# Designing an antibody against a DUF4242 domain-containing protein

The target is a DUF4242 domain-containing protein from Candidatus Curtissbacteria, possibly one domain of it: MPFFIGVHKFPQALSDEEIEGKWAKYKQSCATLGIKPVKLHYNGAKASAFCETEASSEEEVTKAHEAAGLTVDEVIETKAAAKI

The starting binder is an antibody Fv, its heavy and light chains each numbered sequentially from their first residue: VH: QVQLVQSGAEVKKPGSSVKVSCKASGGSSSINGLSWVRQAPGQGLEWMGGILHYRGRLNYAQKFQGRVTITADESTSTAYMELSSLRSEDTAVYYCARIWGGFTISHFDVWGKGTTVTVSS VL: QSVLTQPPSVSAAPGQKVTISCSGSSSNVGFHDVSWYQQLPGTAPKLLIYDDSKRASGIPDRFSGSKSGTSATLGITGLQTGDEADYYCGTVDTSGGVEIVFGGGTKLTVL

This is the structural model for those sequences.
């Protein structure tokens, strides 16, 4: 399955609790849609978050955000270079 | 600060269409996250549809599906709402409203002043 | 359209407290964040509360929000005559497609 990065740029800084709460809603929506939320990378002080999802398409990731009641600024299919 | 500037009042005949504009200015000029909300005289707020995600992805309230068309022009930072087959029940104030990016899609922090549409028979 | 239920009206004297309820379901209030709006006569709505309990910028702390189960509550203390307005709750509903829904509104009278 492809990996997707959801890009989030907030209009203001957010606390860790605010960002993590929204990630929790997203994880529930992913479970309902049968796609895998992999990881969230975020920096609240920089008003930024990047969510990783394993899904069949960009459309599935966008629908998971909708179902969680969340916006997303961009959804990009990605590949990861091997570690080490 | 972001401001939403709407087009002027309209008087329409039943069976016609109306197209209301909403221009975003100041701060971020993006029109992603714009919704349309109407309010008939003495009535509550009613969501019609909106541009809720990046790349202009649209959602419509089921009540208005088939009669409402929401479009956008990114080059002018302007969204449009067109309501067709007008009836007297469509007499209302039509608001555009914006959500923050990365927040709940029902969190409208900026509202236009409204456009009065009167449908007279 | 909306399944969010608010009382049609509430009233209290200046300086007193009122609460306004917003009852929904597991597909809206029970899962999604609730916002509250104030609409003064002849004006556009104004955001008061977002994410169930957080005050929007410039909103005084006498406005508060909370949620329990499928019911949300707006609290207003130290009532002023300028608080006389219509108040709406709003949230996402996902019982079918994704829609934004509002309560029917509550008229606050300050007597």
């Amino acid at each position: 399955m492809p990996f997707f990065i959801g890009v989030h740029k907030f209009p203001q800084a957010l606390s860790d609790e605010e960002i993590e709460g929204k990630w929790a809603k997203y994880k529930q929506s992913c479970a309902t849609l049968g796609i895998k939320p992999v990881k969230l990378h975020y920096n609240g002080a920089k008003a930024s978050a990047f969510c990783e999802t394993e899904a069949s398409s960009e459309e599935e990731v966008t629908k998971a955000h909708e179902a969680a009641g969340l916006t997303v600024d961009e959804v990009i299919e990605t590949k990861a270079a091997a570690k080490i | 600060q972001v401001q939403l500037v709407q087009s002027g009042a309209e008087v329409k005949k039943p069976g016609s269409s109306v197209k209301v504009s909403c221009k975003a200015s100041g701060g971020s000029s993006s029109i992603n996250g714009l919704s349309w909300v109407r309010q008939a005289p003495g009535q509550g707020l009613e969501w019609m549809g909106g541009i809720l995600h990046y790349r202009g992805r649209l959602n419509y309230a089921q009540k208005f599906q088939g009669r409402v068309t929401i479009t956008a022009d990114e080059s002018t930072s302007t969204a449009y709402m067109e309501l067709s087959s007008l009836r007297s029940e469509d007499t209302a104030v039509y608001y555009c409203a914006r959500i923050w990016g990365g927040f709940t899609i029902s969190h409208f922090d900026v509202w236009g002043k409204g456009t009065t549409v009167t449908v007279s028979s | 359209q909306s399944v969010l239920t608010q009382p049609p009206s509430v009233s209290a004297a200046p300086g007193q407290k009122v609460t306004i309820s917003c009852s929904g379901s597991s597909s809206n209030v029970g899962f999604h964040d609730v916002s509250w709006y104030q609409q003064l006569p002849g004006t556009a709505p104004k955001l008061l509360i977002y994410d169930d309990s957080k005050r929007a910028s410039g909103i005084p702390d006498r406005f508060s929000g909370s949620k329990s189960g499928t019911s949300a509550t707006l609290g207003i203390t130290g009532l002023q005559t300028g608080d006389e307005a219509d108040y709406y709750c709003g949230t996402v509903d996902t019982s079918g497609g994704v829609e934004i829904v509002f309560g029917g509104g509550t008229k606050l009278t300050v007597l």

Every structure and every binding outcome below is computed from predicted models; nothing has been measured.

## 1. Heavy L52M + heavy W100L

Problem: One mutation swaps leucine for methionine in CDR-H2; the other replaces a large aromatic in CDR-H3 with leucine. Is the L52M + W100L variant worth pursuing for binding?

Solution: Not for binding; it is predicted to be about level with the incumbent, which stays. Heavy Leu52 only grazes the target's Thr71, while Met52 packs against target Glu66. Heavy Trp100 rests on target Pro11, and the shorter Leu100 loses that contact. Nearby, heavy His53 and Tyr54 each give up a contact. The gains and losses may simply offset each other.

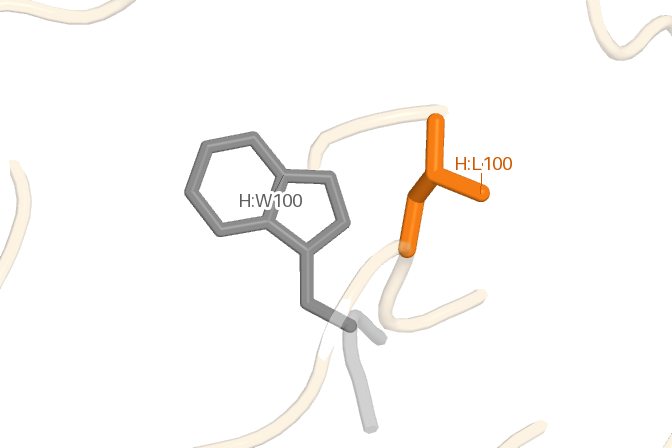
Close-up of heavy W100L, the old binder laid onto the new pose, with the old side chain gray, the new one orange and the target's residues blue, though none is close enough to be drawn. Dashes in these pictures mark polar contacts in a single prediction; some don't hold up in repeat predictions, and the text doesn't count them.

## 2. Light F31N + light D51S

Problem: In CDR-L1, a phenylalanine becomes a small polar asparagine. In CDR-L2, an aspartate becomes an uncharged serine. Would this variant be a stronger or a weaker candidate for binding the target?

Solution: Weaker, by prediction, so the incumbent stays. Light Asn31 keeps the backbone hydrogen bond to target Lys25 but loses the packing that Phe31 has there. Light Asp51 forms a salt bridge with target Lys22, despite sitting near the acidic Glu18; Ser51 touches nothing steadily. Light Asp33 also loses its salt bridge with Lys25. Weaker charge pairing with the target's lysines is a plausible reason, though the two mutations are not separated.

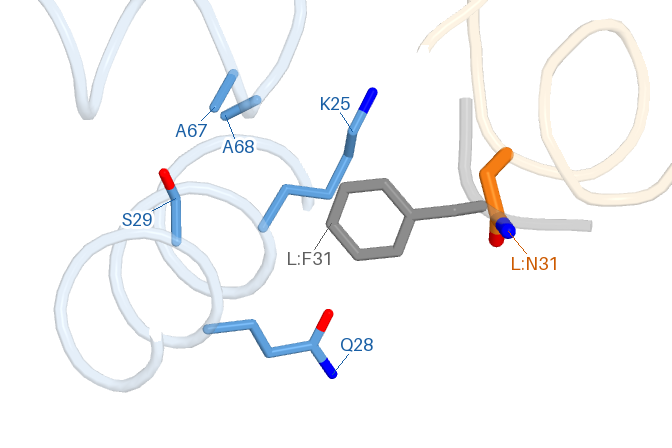
Close-up of light F31N, with target residues Lys25, Gln28, Ser29, Ala67 and Ala68.

## 3. Light Y50I

Problem: A framework tyrosine beside CDR-L2 becomes isoleucine, losing its ring and its hydroxyl. Identify the impact of Y50I on the binding strength of this binder.

Solution: Predicted binding strength is essentially unaffected, and the incumbent stays. Light Tyr50 makes only marginal contact with target Gln12, and Ile50 makes no lasting contact at all. In the heavy chain, Phe103 gains packing on target Ile19 while Ile99 loses Thr71. The side chain at light 50 probably contributes little here, so there is little to lose.

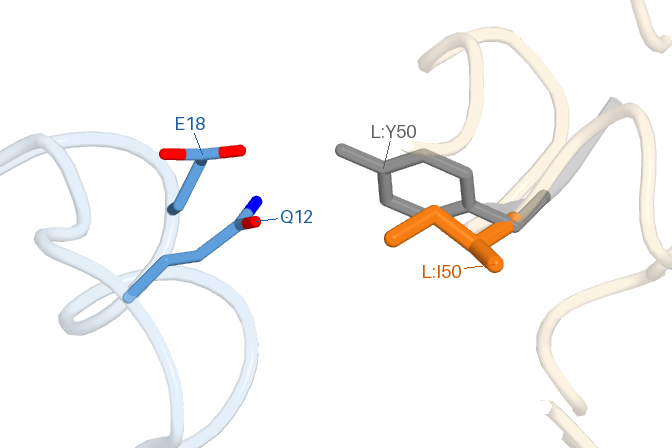
Close-up of light Y50I, with target residues Gln12 and Glu18.

## 4. Heavy W100Q + light K54E

Problem: The CDR-H3 tryptophan becomes a polar glutamine, and a CDR-L2 lysine becomes a glutamate, reversing its charge. Relative to the incumbent, is this variant a tighter or a looser binder of the target?

Solution: Looser, according to the prediction, so the incumbent stays. Heavy Gln100 still packs against target Pro11, as Trp100 does. Light Lys54 forms a salt bridge with target Glu18, whereas Glu54 places a second negative charge beside it. Repulsion between the two acids probably contributes, although the paired mutations leave the exact share open.

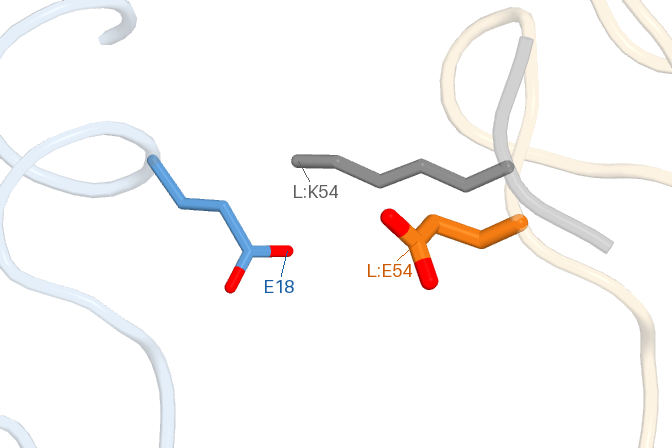
Close-up of light K54E, with target residue Glu18.

## 5. Light D33E

Problem: This CDR-L1 mutation lengthens an acidic side chain without changing its charge. Is the D33E variant worth pursuing for binding?

Solution: Not for binding; the prediction puts it about level with the incumbent, which stays. Light Asp33 has salt bridges with target Lys22 and Lys25, and Glu33 keeps both. Light His32 gains a hydrogen bond to Lys25, while heavy Ile99 loses its packing on Thr71. Preserving the negative charge opposite two lysines likely explains why so little changes.

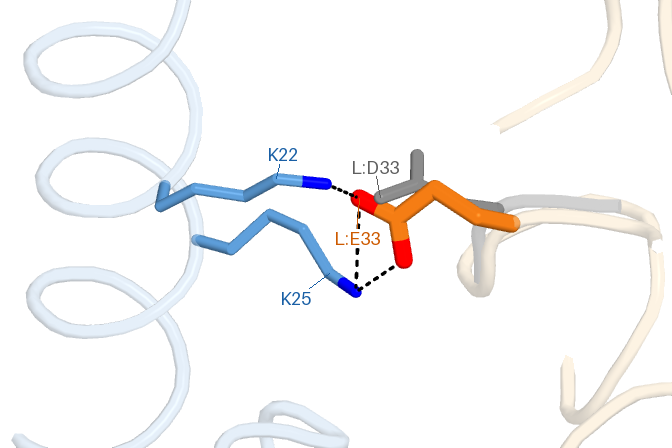
Close-up of light D33E, with target residues Lys22 and Lys25.

## 6. Heavy G102Y + light F31Q

Problem: A CDR-H3 glycine gains a large aromatic side chain, while the CDR-L1 phenylalanine becomes a polar glutamine. Would this variant be a stronger or a weaker candidate for binding the target?

Solution: Weaker, the prediction suggests, and the incumbent stays. Heavy Tyr102 packs against target His8, Phe10 and Lys22, but the backbone hydrogen bond that Gly102 makes to Thr71 disappears. Light Gln31 loses both the backbone hydrogen bond and the firm packing that Phe31 has with Lys25. The added aromatic surface apparently does not repay these losses.

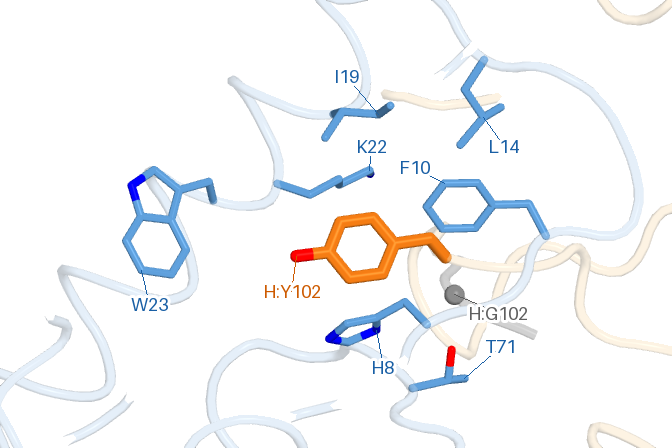
Close-up of heavy G102Y, with target residues His8, Phe10, Leu14, Ile19, Lys22, Trp23 and Thr71.

## 7. Heavy F103M

Problem: In CDR-H3, a rigid aromatic side chain becomes a flexible, nonpolar methionine. Identify the impact of F103M on the binding strength of this binder.

Solution: Predicted binding strength increases, and F103M is carried forward in a new incumbent. Heavy Phe103 packs against target Leu14 and Lys22; Met103 keeps Lys22 and reaches His8 and Phe10 instead of Leu14. The backbone pairing with Thr71 remains, joined by a second hydrogen bond from the Met103 backbone to that residue. Light Phe31 loses its packing on Lys25. Methionine's flexible, nonpolar chain may simply fit this mixed patch better.

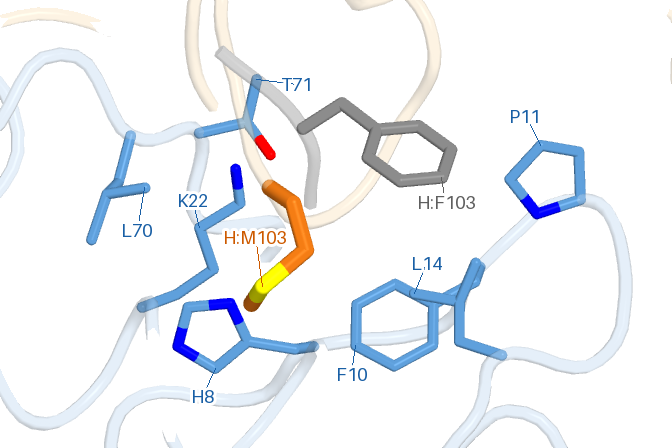
Close-up of heavy F103M, with target residues His8, Phe10, Pro11, Leu14, Lys22, Leu70 and Thr71.

## 8. Heavy G101M + light V98H

Problem: A second CDR-H3 glycine gains a long side chain, and a CDR-L3 valine becomes histidine. Relative to the incumbent, is this variant a tighter or a looser binder of the target?

Solution: Much looser, by prediction, so the incumbent stays. Yet heavy Met101 packs against target Thr71, where Gly101 only brushes Phe10 and Pro11, and light His98 keeps Val98's packing on Glu66. These contacts do not explain so large a drop, nor do they show which mutation matters more.

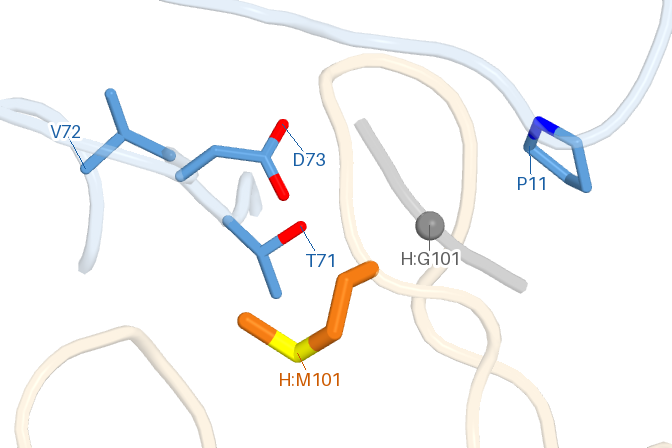
Close-up of heavy G101M, with target residues Pro11, Thr71, Val72 and Asp73.

## 9. Heavy S106T

Problem: Late in CDR-H3, serine becomes threonine, a change of one methyl group. Is the S106T variant worth pursuing for binding?

Solution: No, it is predicted to bind worse, and the incumbent stays. Neither heavy Ser106 nor Thr106 holds a steady contact with the target, and heavy His53 even gains packing on Thr62. The contacts leave this result unexplained.

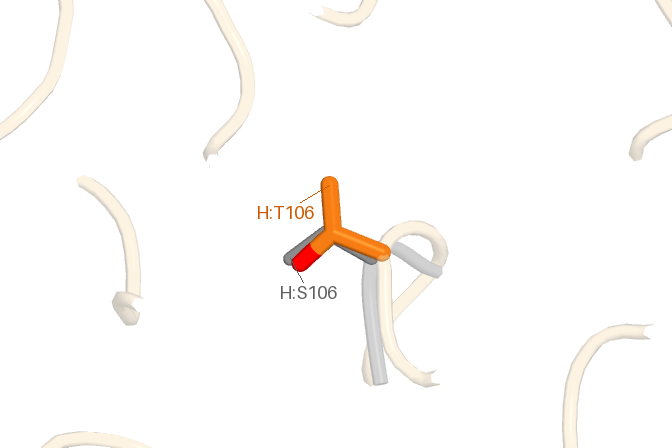
Close-up of heavy S106T, with no target residue close enough to be drawn.

## 10. Heavy I105L + light D33Y

Problem: One mutation exchanges two similar aliphatic residues in CDR-H3. The other turns the CDR-L1 aspartate into an uncharged aromatic. Would this variant be a stronger or a weaker candidate for binding the target?

Solution: Stronger, on the prediction, so the incumbent now carries F103M and I105L in the heavy chain and D33Y in the light. Heavy Leu105 reproduces the contacts of Ile105: a backbone pairing with target Gly69 and packing on Gly69, Leu70 and Thr71. Light Asp33's salt bridges with Lys22 and Lys25 give way to Tyr33 packing against both. A broad aromatic ring may suit the long lysine side chains, but the pair does not reveal which mutation helps.

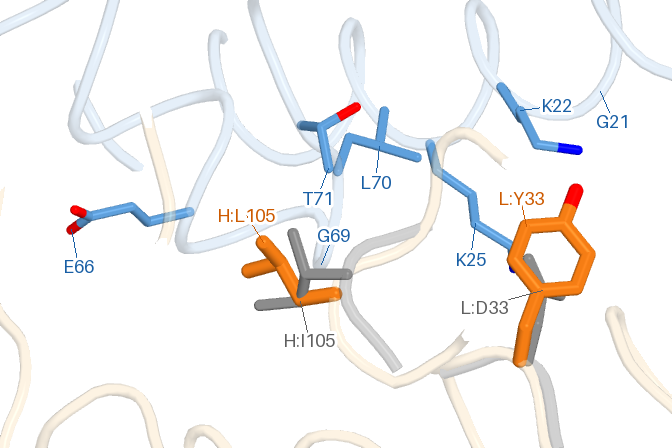
Close-up of heavy I105L and light D33Y, with target residues Gly21, Lys22, Lys25, Glu66, Gly69, Leu70 and Thr71.

## 11. Heavy L52Y + heavy W100H

Problem: The CDR-H2 leucine becomes tyrosine, and the CDR-H3 tryptophan becomes a smaller histidine. Identify the impact of L52Y + W100H on the binding strength of this binder.

Solution: Predicted binding strength is about the same, so the incumbent stays. Heavy Tyr52 packs against target Glu66 and hydrogen-bonds to it, while His100 keeps Trp100's contact with Pro11. However, heavy Met103 shifts onto Pro11 and loses Phe10 and Lys22. That loss may cancel the gain at Glu66.

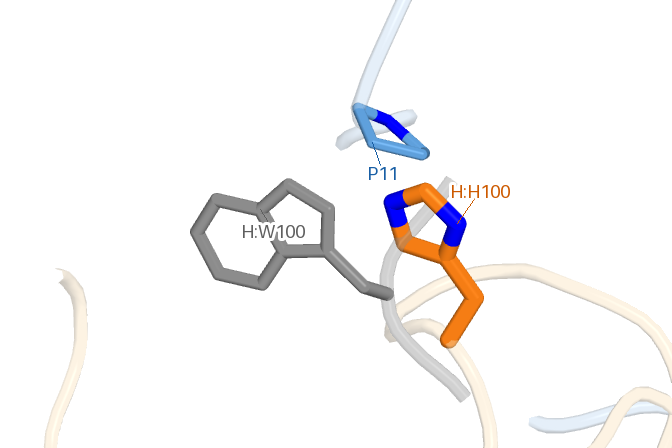
Close-up of heavy W100H, with target residue Pro11.

## 12. Heavy T104I + light Y50W

Problem: A polar CDR-H3 threonine becomes a greasy isoleucine, and the light framework tyrosine becomes a larger tryptophan. Relative to the incumbent, is this variant a tighter or a looser binder of the target?

Solution: Looser, in the prediction, and the incumbent stays. Both new side chains actually gain packing: heavy Ile104 on target Lys22, and light Trp50 on Gln12 and Leu14. The contacts therefore do not account for the decline, and neither mutation can be singled out.

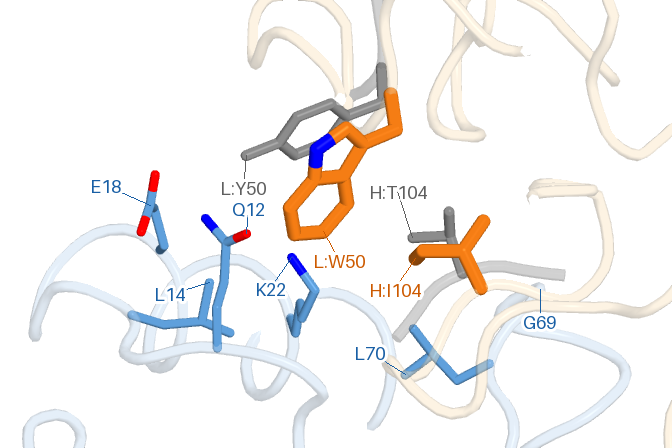
Close-up of heavy T104I and light Y50W, with target residues Gln12, Leu14, Glu18, Lys22, Gly69 and Leu70.

## 13. Heavy L34F + heavy H53K

Problem: A CDR-H1 leucine becomes phenylalanine, and a CDR-H2 histidine becomes a charged lysine. Is the L34F + H53K variant worth pursuing for binding?

Solution: Yes, it is predicted to bind better, and both mutations join the incumbent. Heavy residue 34 has no steady contact before or after. His53 packs against target Thr62, Glu66 and Thr71, while Lys53 makes no lasting contact. Meanwhile, heavy Asn32 gains packing and a hydrogen bond with Thr71, and heavy Leu52 packs against Glu66. These neighboring gains may outweigh the loss at 53, but the contribution of each mutation is unresolved.

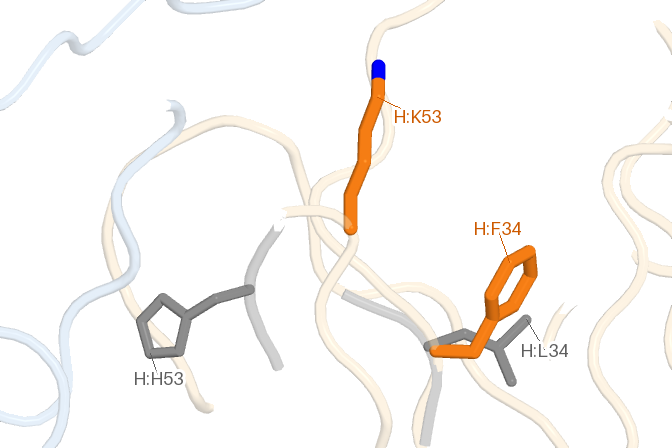
Close-up of heavy H53K and heavy L34F, the old binder laid onto the new pose, with no target residue close enough to be drawn.

## 14. Heavy Y54P

Problem: A CDR-H2 tyrosine becomes proline, which is smaller and has neither ring nor hydroxyl. Would the Y54P variant be a stronger or a weaker candidate for binding the target?

Solution: Weaker, the prediction indicates, so the incumbent stays. Heavy Tyr54 hydrogen-bonds to target Glu58 and to the backbone of Val75, and packs along Glu58, Thr62, Val72, Asp73, Glu74 and Val75. Pro54 retains only Thr62 and Val72. Heavy Lys53 gains a salt bridge with Asp73, but the contacts of Asn32 with Thr71 and Leu52 with Glu66 vanish. Proline probably lacks the size and polarity to replace tyrosine here.

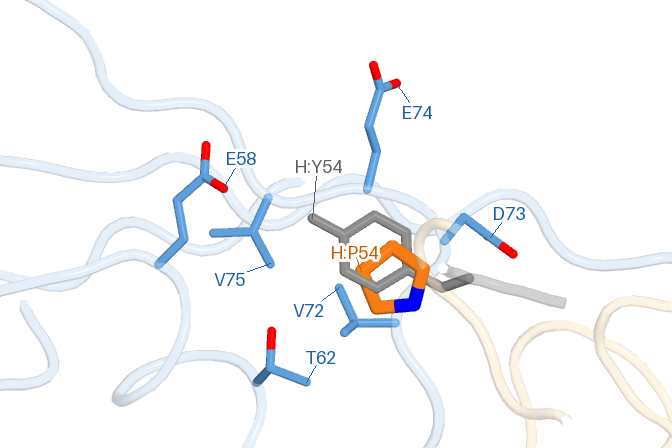
Close-up of heavy Y54P, with target residues Glu58, Thr62, Val72, Asp73, Glu74 and Val75.

## 15. Heavy M103F + heavy L105P

Problem: Two CDR-H3 mutations come together: methionine 103 returns to phenylalanine, and leucine 105 becomes proline. Identify the impact of M103F + L105P on the binding strength of this binder.

Solution: Predicted binding strength falls sharply, and the incumbent stays. Heavy Phe103 keeps Met103's packing and its backbone pairing with target Thr71, but loses the additional backbone hydrogen bond. Pro105 loses the backbone pairing with Gly69 and packs only on that residue, no longer on Leu70 or Thr71. Proline's limited capacity for backbone hydrogen bonding fits this loss, though the two mutations are not separated.

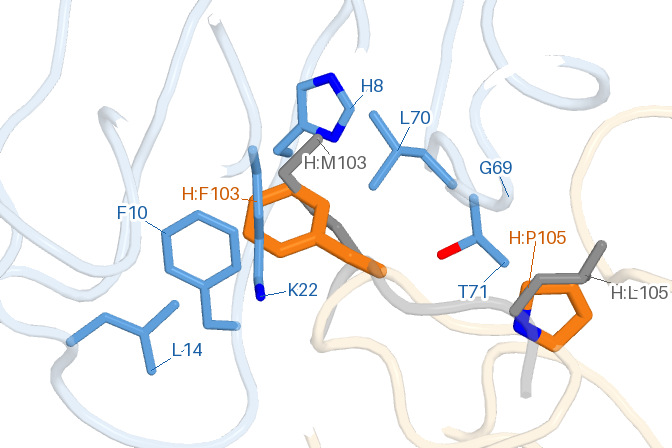
Close-up of heavy M103F and heavy L105P, with target residues His8, Phe10, Leu14, Lys22, Gly69, Leu70 and Thr71.

## The final design

The last incumbent is the overall best, predicted to bind far better than the start. It carries heavy L34F, H53K, F103M and I105L, with light D33Y: VH: QVQLVQSGAEVKKPGSSVKVSCKASGGSSSINGFSWVRQAPGQGLEWMGGILKYRGRLNYAQKFQGRVTITADESTSTAYMELSSLRSEDTAVYYCARIWGGMTLSHFDVWGKGTTVTVSS VL: QSVLTQPPSVSAAPGQKVTISCSGSSSNVGFHYVSWYQQLPGTAPKLLIYDDSKRASGIPDRFSGSKSGTSATLGITGLQTGDEADYYCGTVDTSGGVEIVFGGGTKLTVL

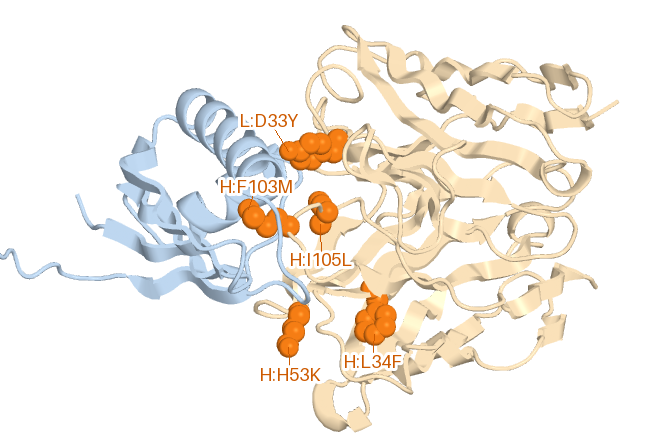
The whole final complex, target pale blue and binder pale orange, with the side chains that differ from the start as orange spheres.

## What this target wants from a binder

The predictions favor a heavy chain that keeps Tyr54, whose ring and polar group serve the stretch from Glu58 to Val75. They also favor methionine over phenylalanine at heavy 103, against His8, Phe10 and Lys22. Heavy 105 suits an aliphatic residue that preserves the backbone pairing with Gly69; proline looks risky there. Heavy Arg57, never varied, pairs with the acidic Glu59 and Glu66.

On the light chain, the target's Lys22 and Lys25 accept either an acid or tyrosine at position 33, with tyrosine appearing in the better-ranked pair. Phe31 and Asp51 seem worth keeping, and a positive charge at 54 suits Glu18, but these positions were tested only in pairs.

The predictions caution against filling heavy Gly101 or Gly102, again on paired evidence, and against S106T, for reasons unseen. Heavy 52 and 100 offer no demonstrated gain. More contacts alone do not guarantee a better prediction.